Interviewer: The target is a PerC family transcriptional regulator from Pectobacteriaceae: MIIDEIKLAETLEKKHLWRRAARQWLVVFDQLVDAESRHRAAMRRQICLRRSTSQSVCYSGLNEHHLHAEGWHQ

The starting nanobody, numbered sequentially, is: EVQLVESGGGLVQAGGSLRLSCAASGSTLGRVISRWYRQAPGKQRELVASISGGGSTDYVDSVKGRFTISRDNAENTLYLQMNSLKPEDTAVYYCWDFILGFYSKEYWGQGTQVTVSS

Designer: All structures and binding effects here are computed estimates, untested by experiment.

Interviewer: The first trial is F102E/S104Q, in the binder's CDR3. Phe102 has a backbone hydrogen bond to the target's Arg44, and Ser104 hydrogen-bonds to the target's Glu10 through backbone and side chain. Does the pair strengthen binding?

Designer: No, predicted binding weakens, so the starting sequence remains the parent. The variant has no reliable pose. Glutamine may be too long to reproduce serine's bonding, but the mutations' effects can't be separated.

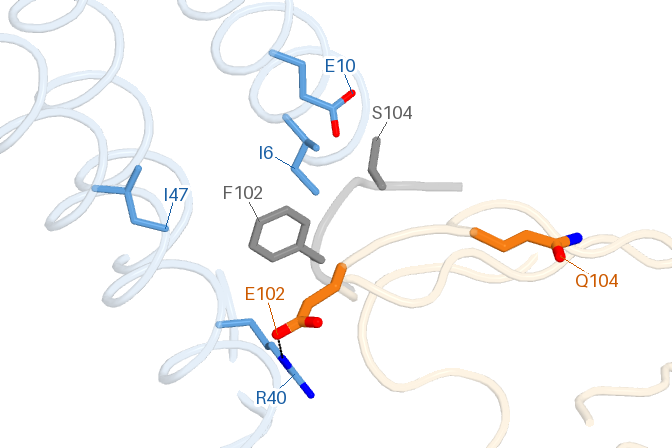
F102E/S104Q near the target's Ile6, Glu10, Arg40 and Ile47, with old side chains gray, new ones orange and target residues blue. The close-ups each come from a single predicted structure, whose polar contacts are dashed; the discussion ignores those that don't recur across predictions.

Interviewer: In G54L/G101A, CDR2's Gly54 grazes the target's Val33, and CDR3's Gly101 grazes its Arg40 and Arg44. How would you characterise the effect?

Designer: Unfavourable: modelled binding suffers, and the pair is dropped. The binder's placement becomes uncertain, leaving no contacts to show which mutation is responsible.

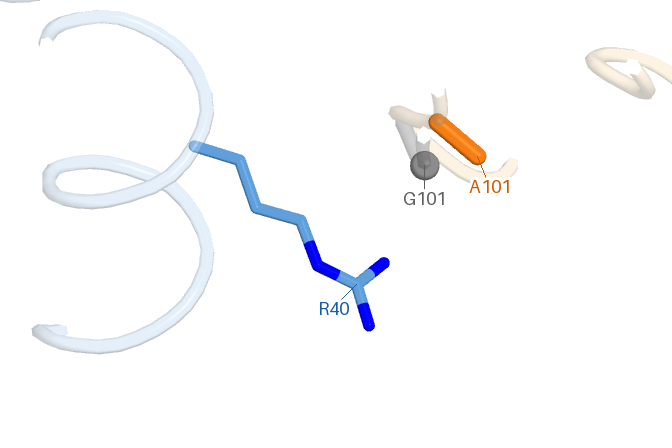
G101A beside the target's Arg40.

Interviewer: G101P/F102Y changes the neighbouring binder residues that lie by the target's Arg40 and Arg44. Does this variant bind less well than the parent sequence?

Designer: No, about as well in the prediction, and the parent stays. Pro101 still only brushes the arginines. Tyr102 keeps the backbone bond, packs against Arg44 and hydrogen-bonds to the target's Arg51. In CDR1, Leu29 gains packing on the target's Glu36 and Val32 on its Ile6, but Arg31 loses its salt bridge to Asp34 and its packing on Glu36. Gains and losses may cancel.

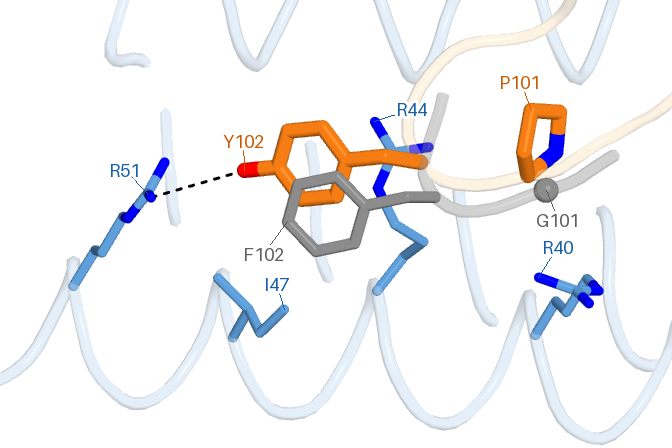
G101P/F102Y with the target's Arg40, Arg44, Ile47 and Arg51.

Interviewer: CDR3's Leu100 rests against the target's Trp25. Does L100Y bring stronger binding?

Designer: No, binding is predicted to weaken, so leucine stays. No dependable pose emerges. I infer that the space beside this helical tryptophan suits a compact aliphatic group better than a long, rigid ring with a polar tip.

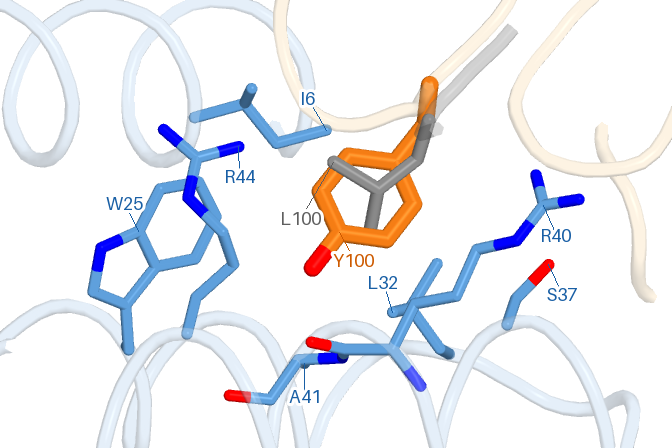
L100Y among target residues including Ile6, Trp25, Arg40 and Ala41.

Interviewer: Take G53P/S104D. CDR2's Gly53 lightly touches the target's Val33, while Ser104 bonds to its Glu10. What is the effect?

Designer: Predicted binding suffers, and neither mutation is kept. Without a trustworthy pose I can only suggest causes: aspartate could repel Glu10, and proline could distort CDR2.

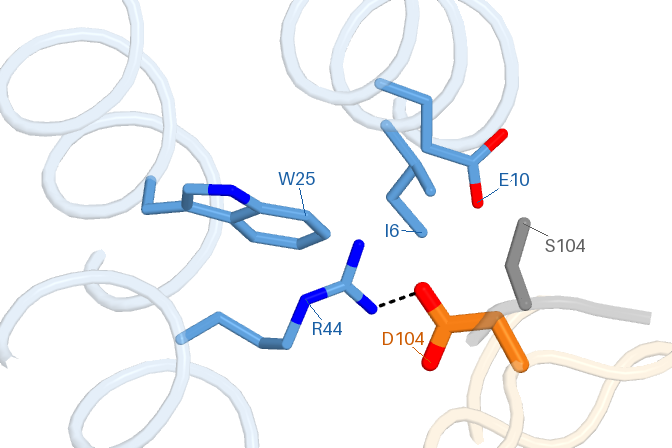
S104D with the target's Ile6, Glu10, Trp25 and Arg44.

Interviewer: F98D replaces a CDR3 ring that packs against the target's Ile3 and Ile6. Does it bind less well?

Designer: Yes, far less well by prediction, with no convincing pose, so Phe98 stays. Those isoleucines form a hydrophobic patch on a helix. Aspartate probably covers it poorly and pays heavily for shedding water there.

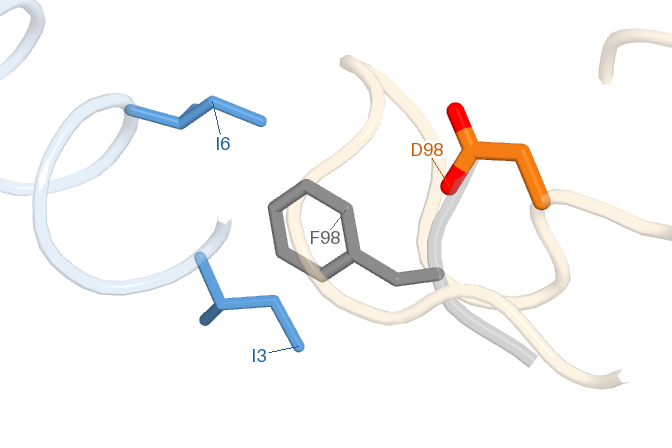
F98D beside the target's Ile3 and Ile6.

Interviewer: G101L/S104T enlarges the glycine near the target's Arg40 and Arg44 and the serine bonded to its Glu10. Is binding stronger?

Designer: No, computed binding weakens and the parent stands. The pose is unresolved. Threonine retains a hydroxyl, though its extra methyl might crowd the bond to Glu10. This pair alone can't establish that.

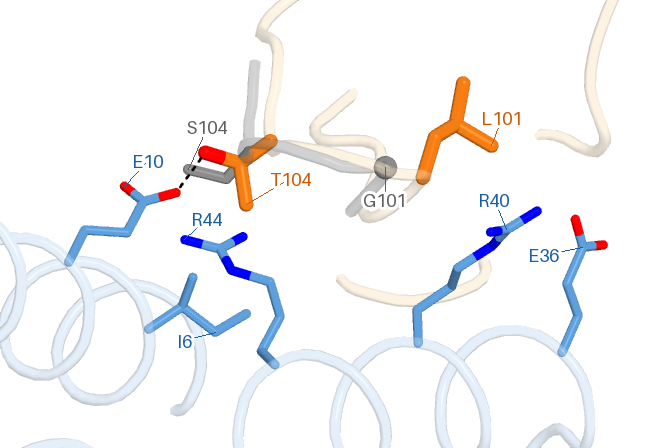
G101L/S104T with the target's Ile6, Glu10, Glu36, Arg40 and Arg44.

Interviewer: How would you describe F102D, at the binder residue whose backbone bonds to the target's Arg44?

Designer: Favourable: predicted binding improves, and this becomes the parent sequence. Asp102 keeps the backbone bond and shows no new contact, so the contacts don't explain the gain. A negative charge plausibly suits this arginine-rich helix.

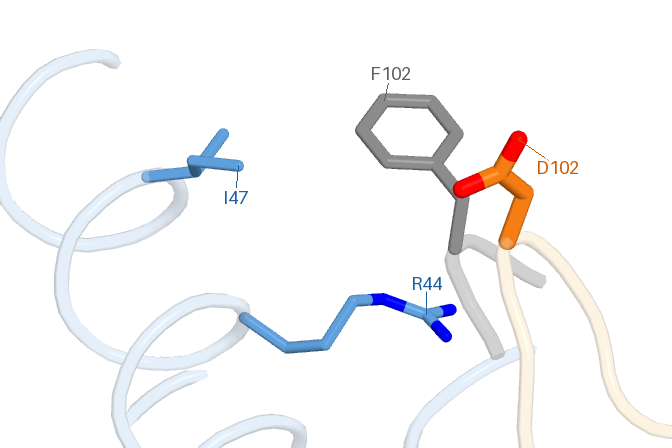
F102D near the target's Arg44 and Ile47.

Interviewer: In V32W/G54M, CDR1's Val32 nestles against the target's Ile2 and Leu32, and Gly54 skims its Val33. Does the variant bind less well?

Designer: Yes, much less well in the model, and it is discarded. No pose is credible. Tryptophan may overfill the valine's space, although Met54 could also contribute, since both variants enlarging Gly54 have lost ground.

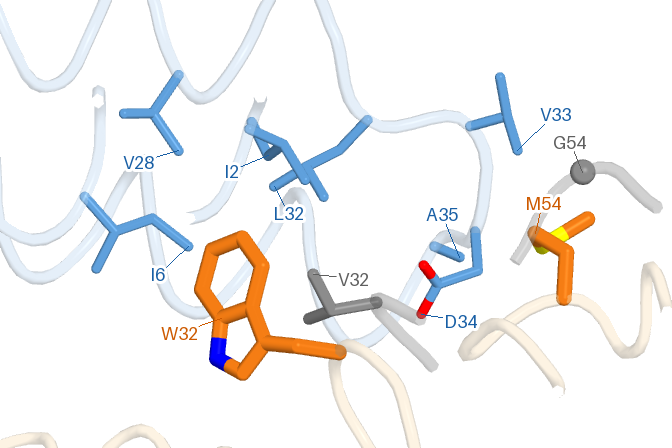
V32W/G54M among target residues including Ile2, Ile6, Leu32 and Val33.

Interviewer: In the current parent, Ser104 hydrogen-bonds to the target's Lys7 as well as Glu10. Does S104L strengthen binding?

Designer: No, predicted binding weakens sharply and the pose becomes unreliable, so serine stays. This mutation isolates the position. Leucine adds hydrophobic bulk between charged residues and cannot make side-chain hydrogen bonds. Given the earlier variants, both small size and a hydroxyl seem to matter.

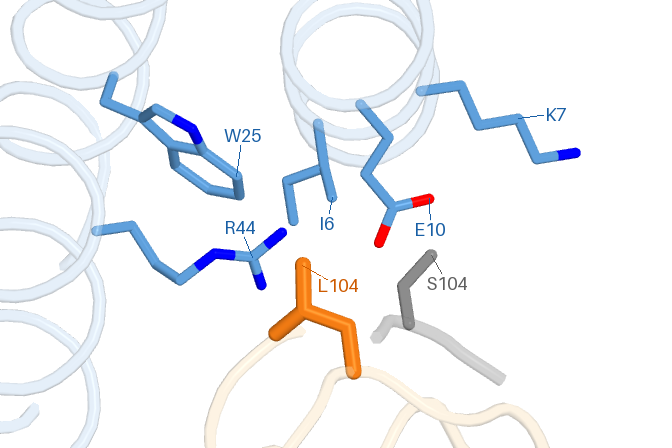
S104L with target residues including Lys7 and Glu10.

Interviewer: D102Y/S104E replaces the aspartate whose backbone bonds to the target's Arg44 and the serine that engages its Lys7 and Glu10. What happens?

Designer: Modelled binding suffers badly, and the parent is retained. There is no firm pose to inspect. The pair removes the helpful aspartate and puts an acid beside Glu10, and either could be costly.

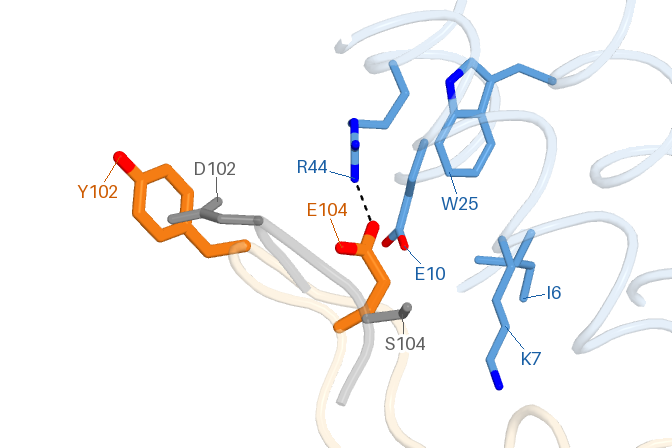
D102Y/S104E with target residues including Lys7, Glu10 and Arg44.

Interviewer: For G53R/F98R, Gly53 just reaches the target's Val33, and Phe98 now lies against its Ile3, Ile6 and Lys7. Is binding poorer?

Designer: Yes, far poorer by prediction, so both are set aside. The binder can't be placed with confidence. As with F98D, charge on the hydrophobic patch is a likely problem, here perhaps with repulsion from Lys7, but Arg53 may share the cost.

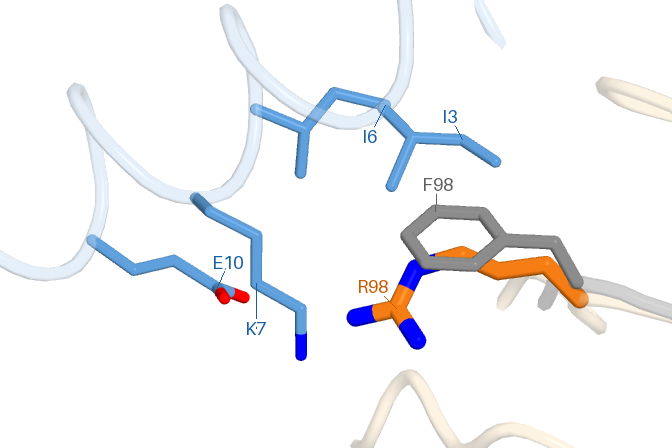
F98R, with the variant laid onto the parent's pose, beside the target's Ile3, Ile6, Lys7 and Glu10.

Interviewer: Consider R31K/D102E. CDR1's Arg31 packs against the target's Asp34 and Glu36, with a salt bridge to Asp34. Asp102 has its backbone bond to Arg44. Does binding get stronger?

Designer: No, predicted binding roughly matches the parent, which stays. Lys31 packs against Asp34 and forms a salt bridge with Glu36, while Glu102 keeps the backbone bond. Preserving each charge may be enough. That also points to S104Q as the likelier liability in the first trial.

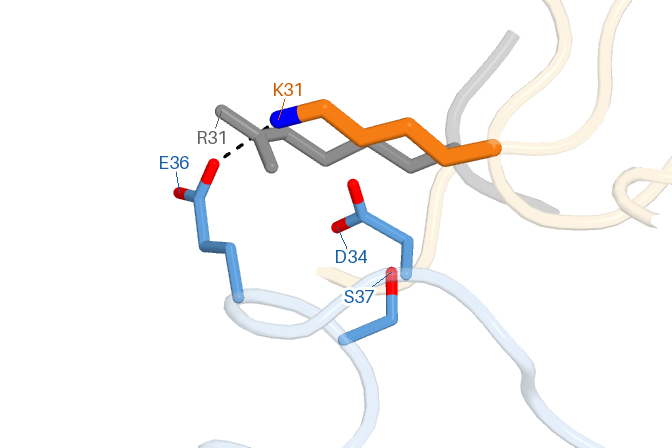
R31K with the target's Asp34, Glu36 and Ser37.

Interviewer: In V32I/Y103D, the binder's Val32 contacts the target's Ile2 and Leu32, while CDR3's Tyr103 only skims its Glu10 and Arg44. How do you characterise this one?

Designer: Favourable: computed binding improves, and both mutations enter the parent sequence. Ile32's packing shifts toward the target's Ile6. Asp103 forms a salt bridge with its Lys14, despite sitting near the like-charged Glu10, and Arg31 gains a bridge to Glu36. A slightly larger hydrophobe or the new charge pairing could each help, so neither mutation gets sole credit.

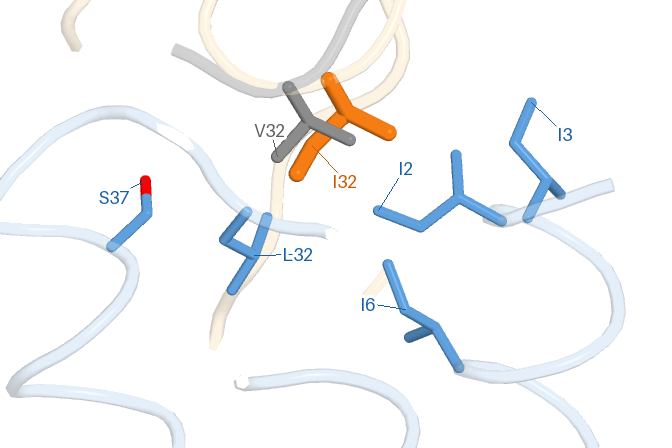
V32I among the target's Ile2, Ile3, Ile6, Leu32 and Ser37.

Interviewer: Next is S34T/G101L. CDR1's Ser34 has no consistent target contact, and Gly101 now makes a backbone hydrogen bond to the target's Arg44. Does this variant bind less well?

Designer: No, it is predicted to bind far better and becomes the parent sequence. Thr34 still has no steady contact, and Leu101 gives up the backbone bond and only brushes Arg40. Elsewhere, Ile32 gains packing against the target's Leu32 and Ser37. Leu100 gains Ala41 but loses Ile6, and Arg31 loses its bridge to Glu36.

The mutated residues' own contacts don't explain the gain, so they may act by reshaping the loops. G101L also appeared in a losing pair, which suggests that S104T or the earlier parent made the difference there.

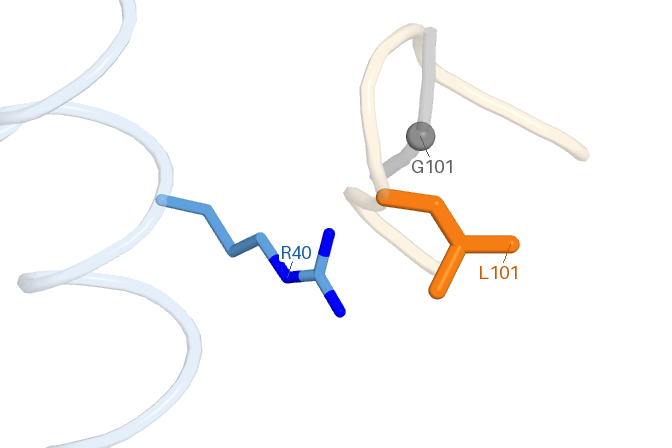
G101L beside the target's Arg40.

Interviewer: In R31M/G53E, Arg31 lies against the target's Asp34 and Glu36 and forms a salt bridge with Asp34, while Gly53 grazes its Val33. Does the pair bring stronger binding?

Designer: No, predicted binding falls steeply, and the parent stands. Met31 keeps the packing but cannot form the bridge. Glu53 hydrogen-bonds to Val33's backbone and packs against Val33 and Asp34. Meanwhile Ile32 loses Ser37, and Asp102 loses a salt bridge to the target's Arg40 that the parent has. Removing a positive charge and adding a negative one beside an acidic stretch probably outweighs the added contacts.

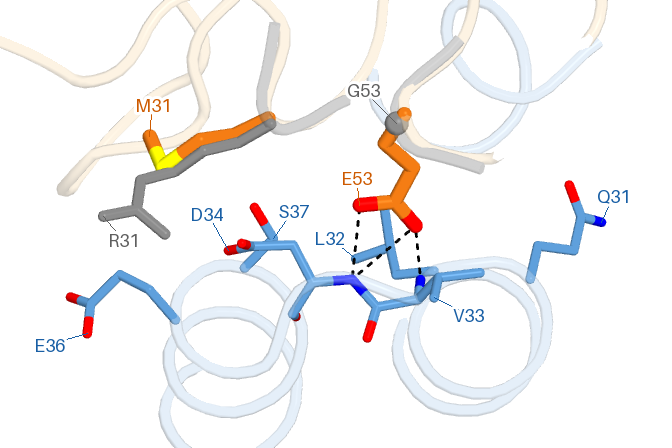
R31M/G53E with target residues including Val33, Asp34, Glu36 and Ser37.

Interviewer: D102F/D103Y restores the original aromatics. Asp102 pairs with the target's Arg40, and Asp103 now scarcely touches its Glu10. What is the effect?

Designer: Strongly unfavourable in the prediction, so the aspartates stay. Phe102 packs against Arg44 but has no salt bridge, and Tyr103 remains at the fringe of Glu10. Arg31 regains its bridge to Glu36, and Leu100 adds a backbone bond to Arg40, apparently without compensating. Losing negative charge beside the basic helix is the likely cost, consistent with F102D alone.

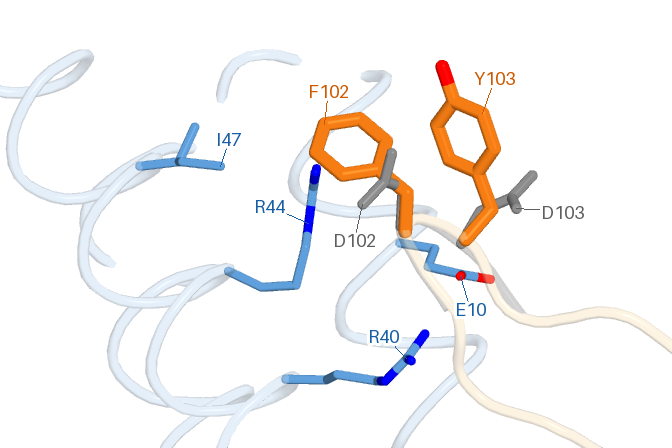
D102F/D103Y with the target's Glu10, Arg40, Arg44 and Ile47.

Interviewer: Which design comes out best overall?

Designer: The one carrying V32I/S34T/G101L/F102D/Y103D, with a confidently modelled interface and far better predicted binding than the start: EVQLVESGGGLVQAGGSLRLSCAASGSTLGRIITRWYRQAPGKQRELVASISGGGSTDYVDSVKGRFTISRDNAENTLYLQMNSLKPEDTAVYYCWDFILLDDSKEYWGQGTQVTVSS

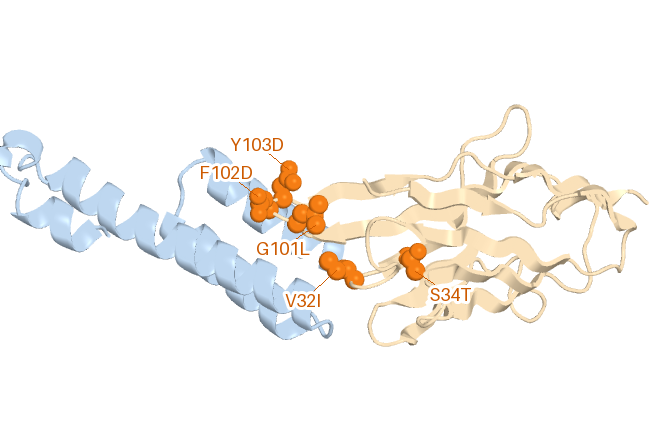
The whole final complex, with the target pale blue, the binder pale orange and side chains that differ from the start as orange spheres.

Interviewer: What does this target want from a binder?

Designer: The predictions favor a hydrophobic centre with matched polar residues around it. The binder's Ile33, Trp96 and Phe98 cover the target's Ile3, with Phe98 also reaching Ile6 and Lys7. The binder's Ile32 fits against Ile2, Ile6, Leu32 and Ser37, and its Leu100 against Trp25, Arg40 and Ala41. Medium aliphatic side chains appear to suit both positions.

Around that centre, they favor a positive residue at binder position 31 facing Asp34 and Glu36, an acid at 102 near Arg40 and Arg44, and serine at 104 for Lys7 and Glu10. Thr34, Leu101 and Asp103 belong to improving pairs, but their individual value is unresolved.

They disfavor charge at 98, tyrosine at 100 and every tested replacement of Ser104. Tryptophan at 32 and substitutions of Gly53 or Gly54 also look risky, though these were only tested alongside other mutations.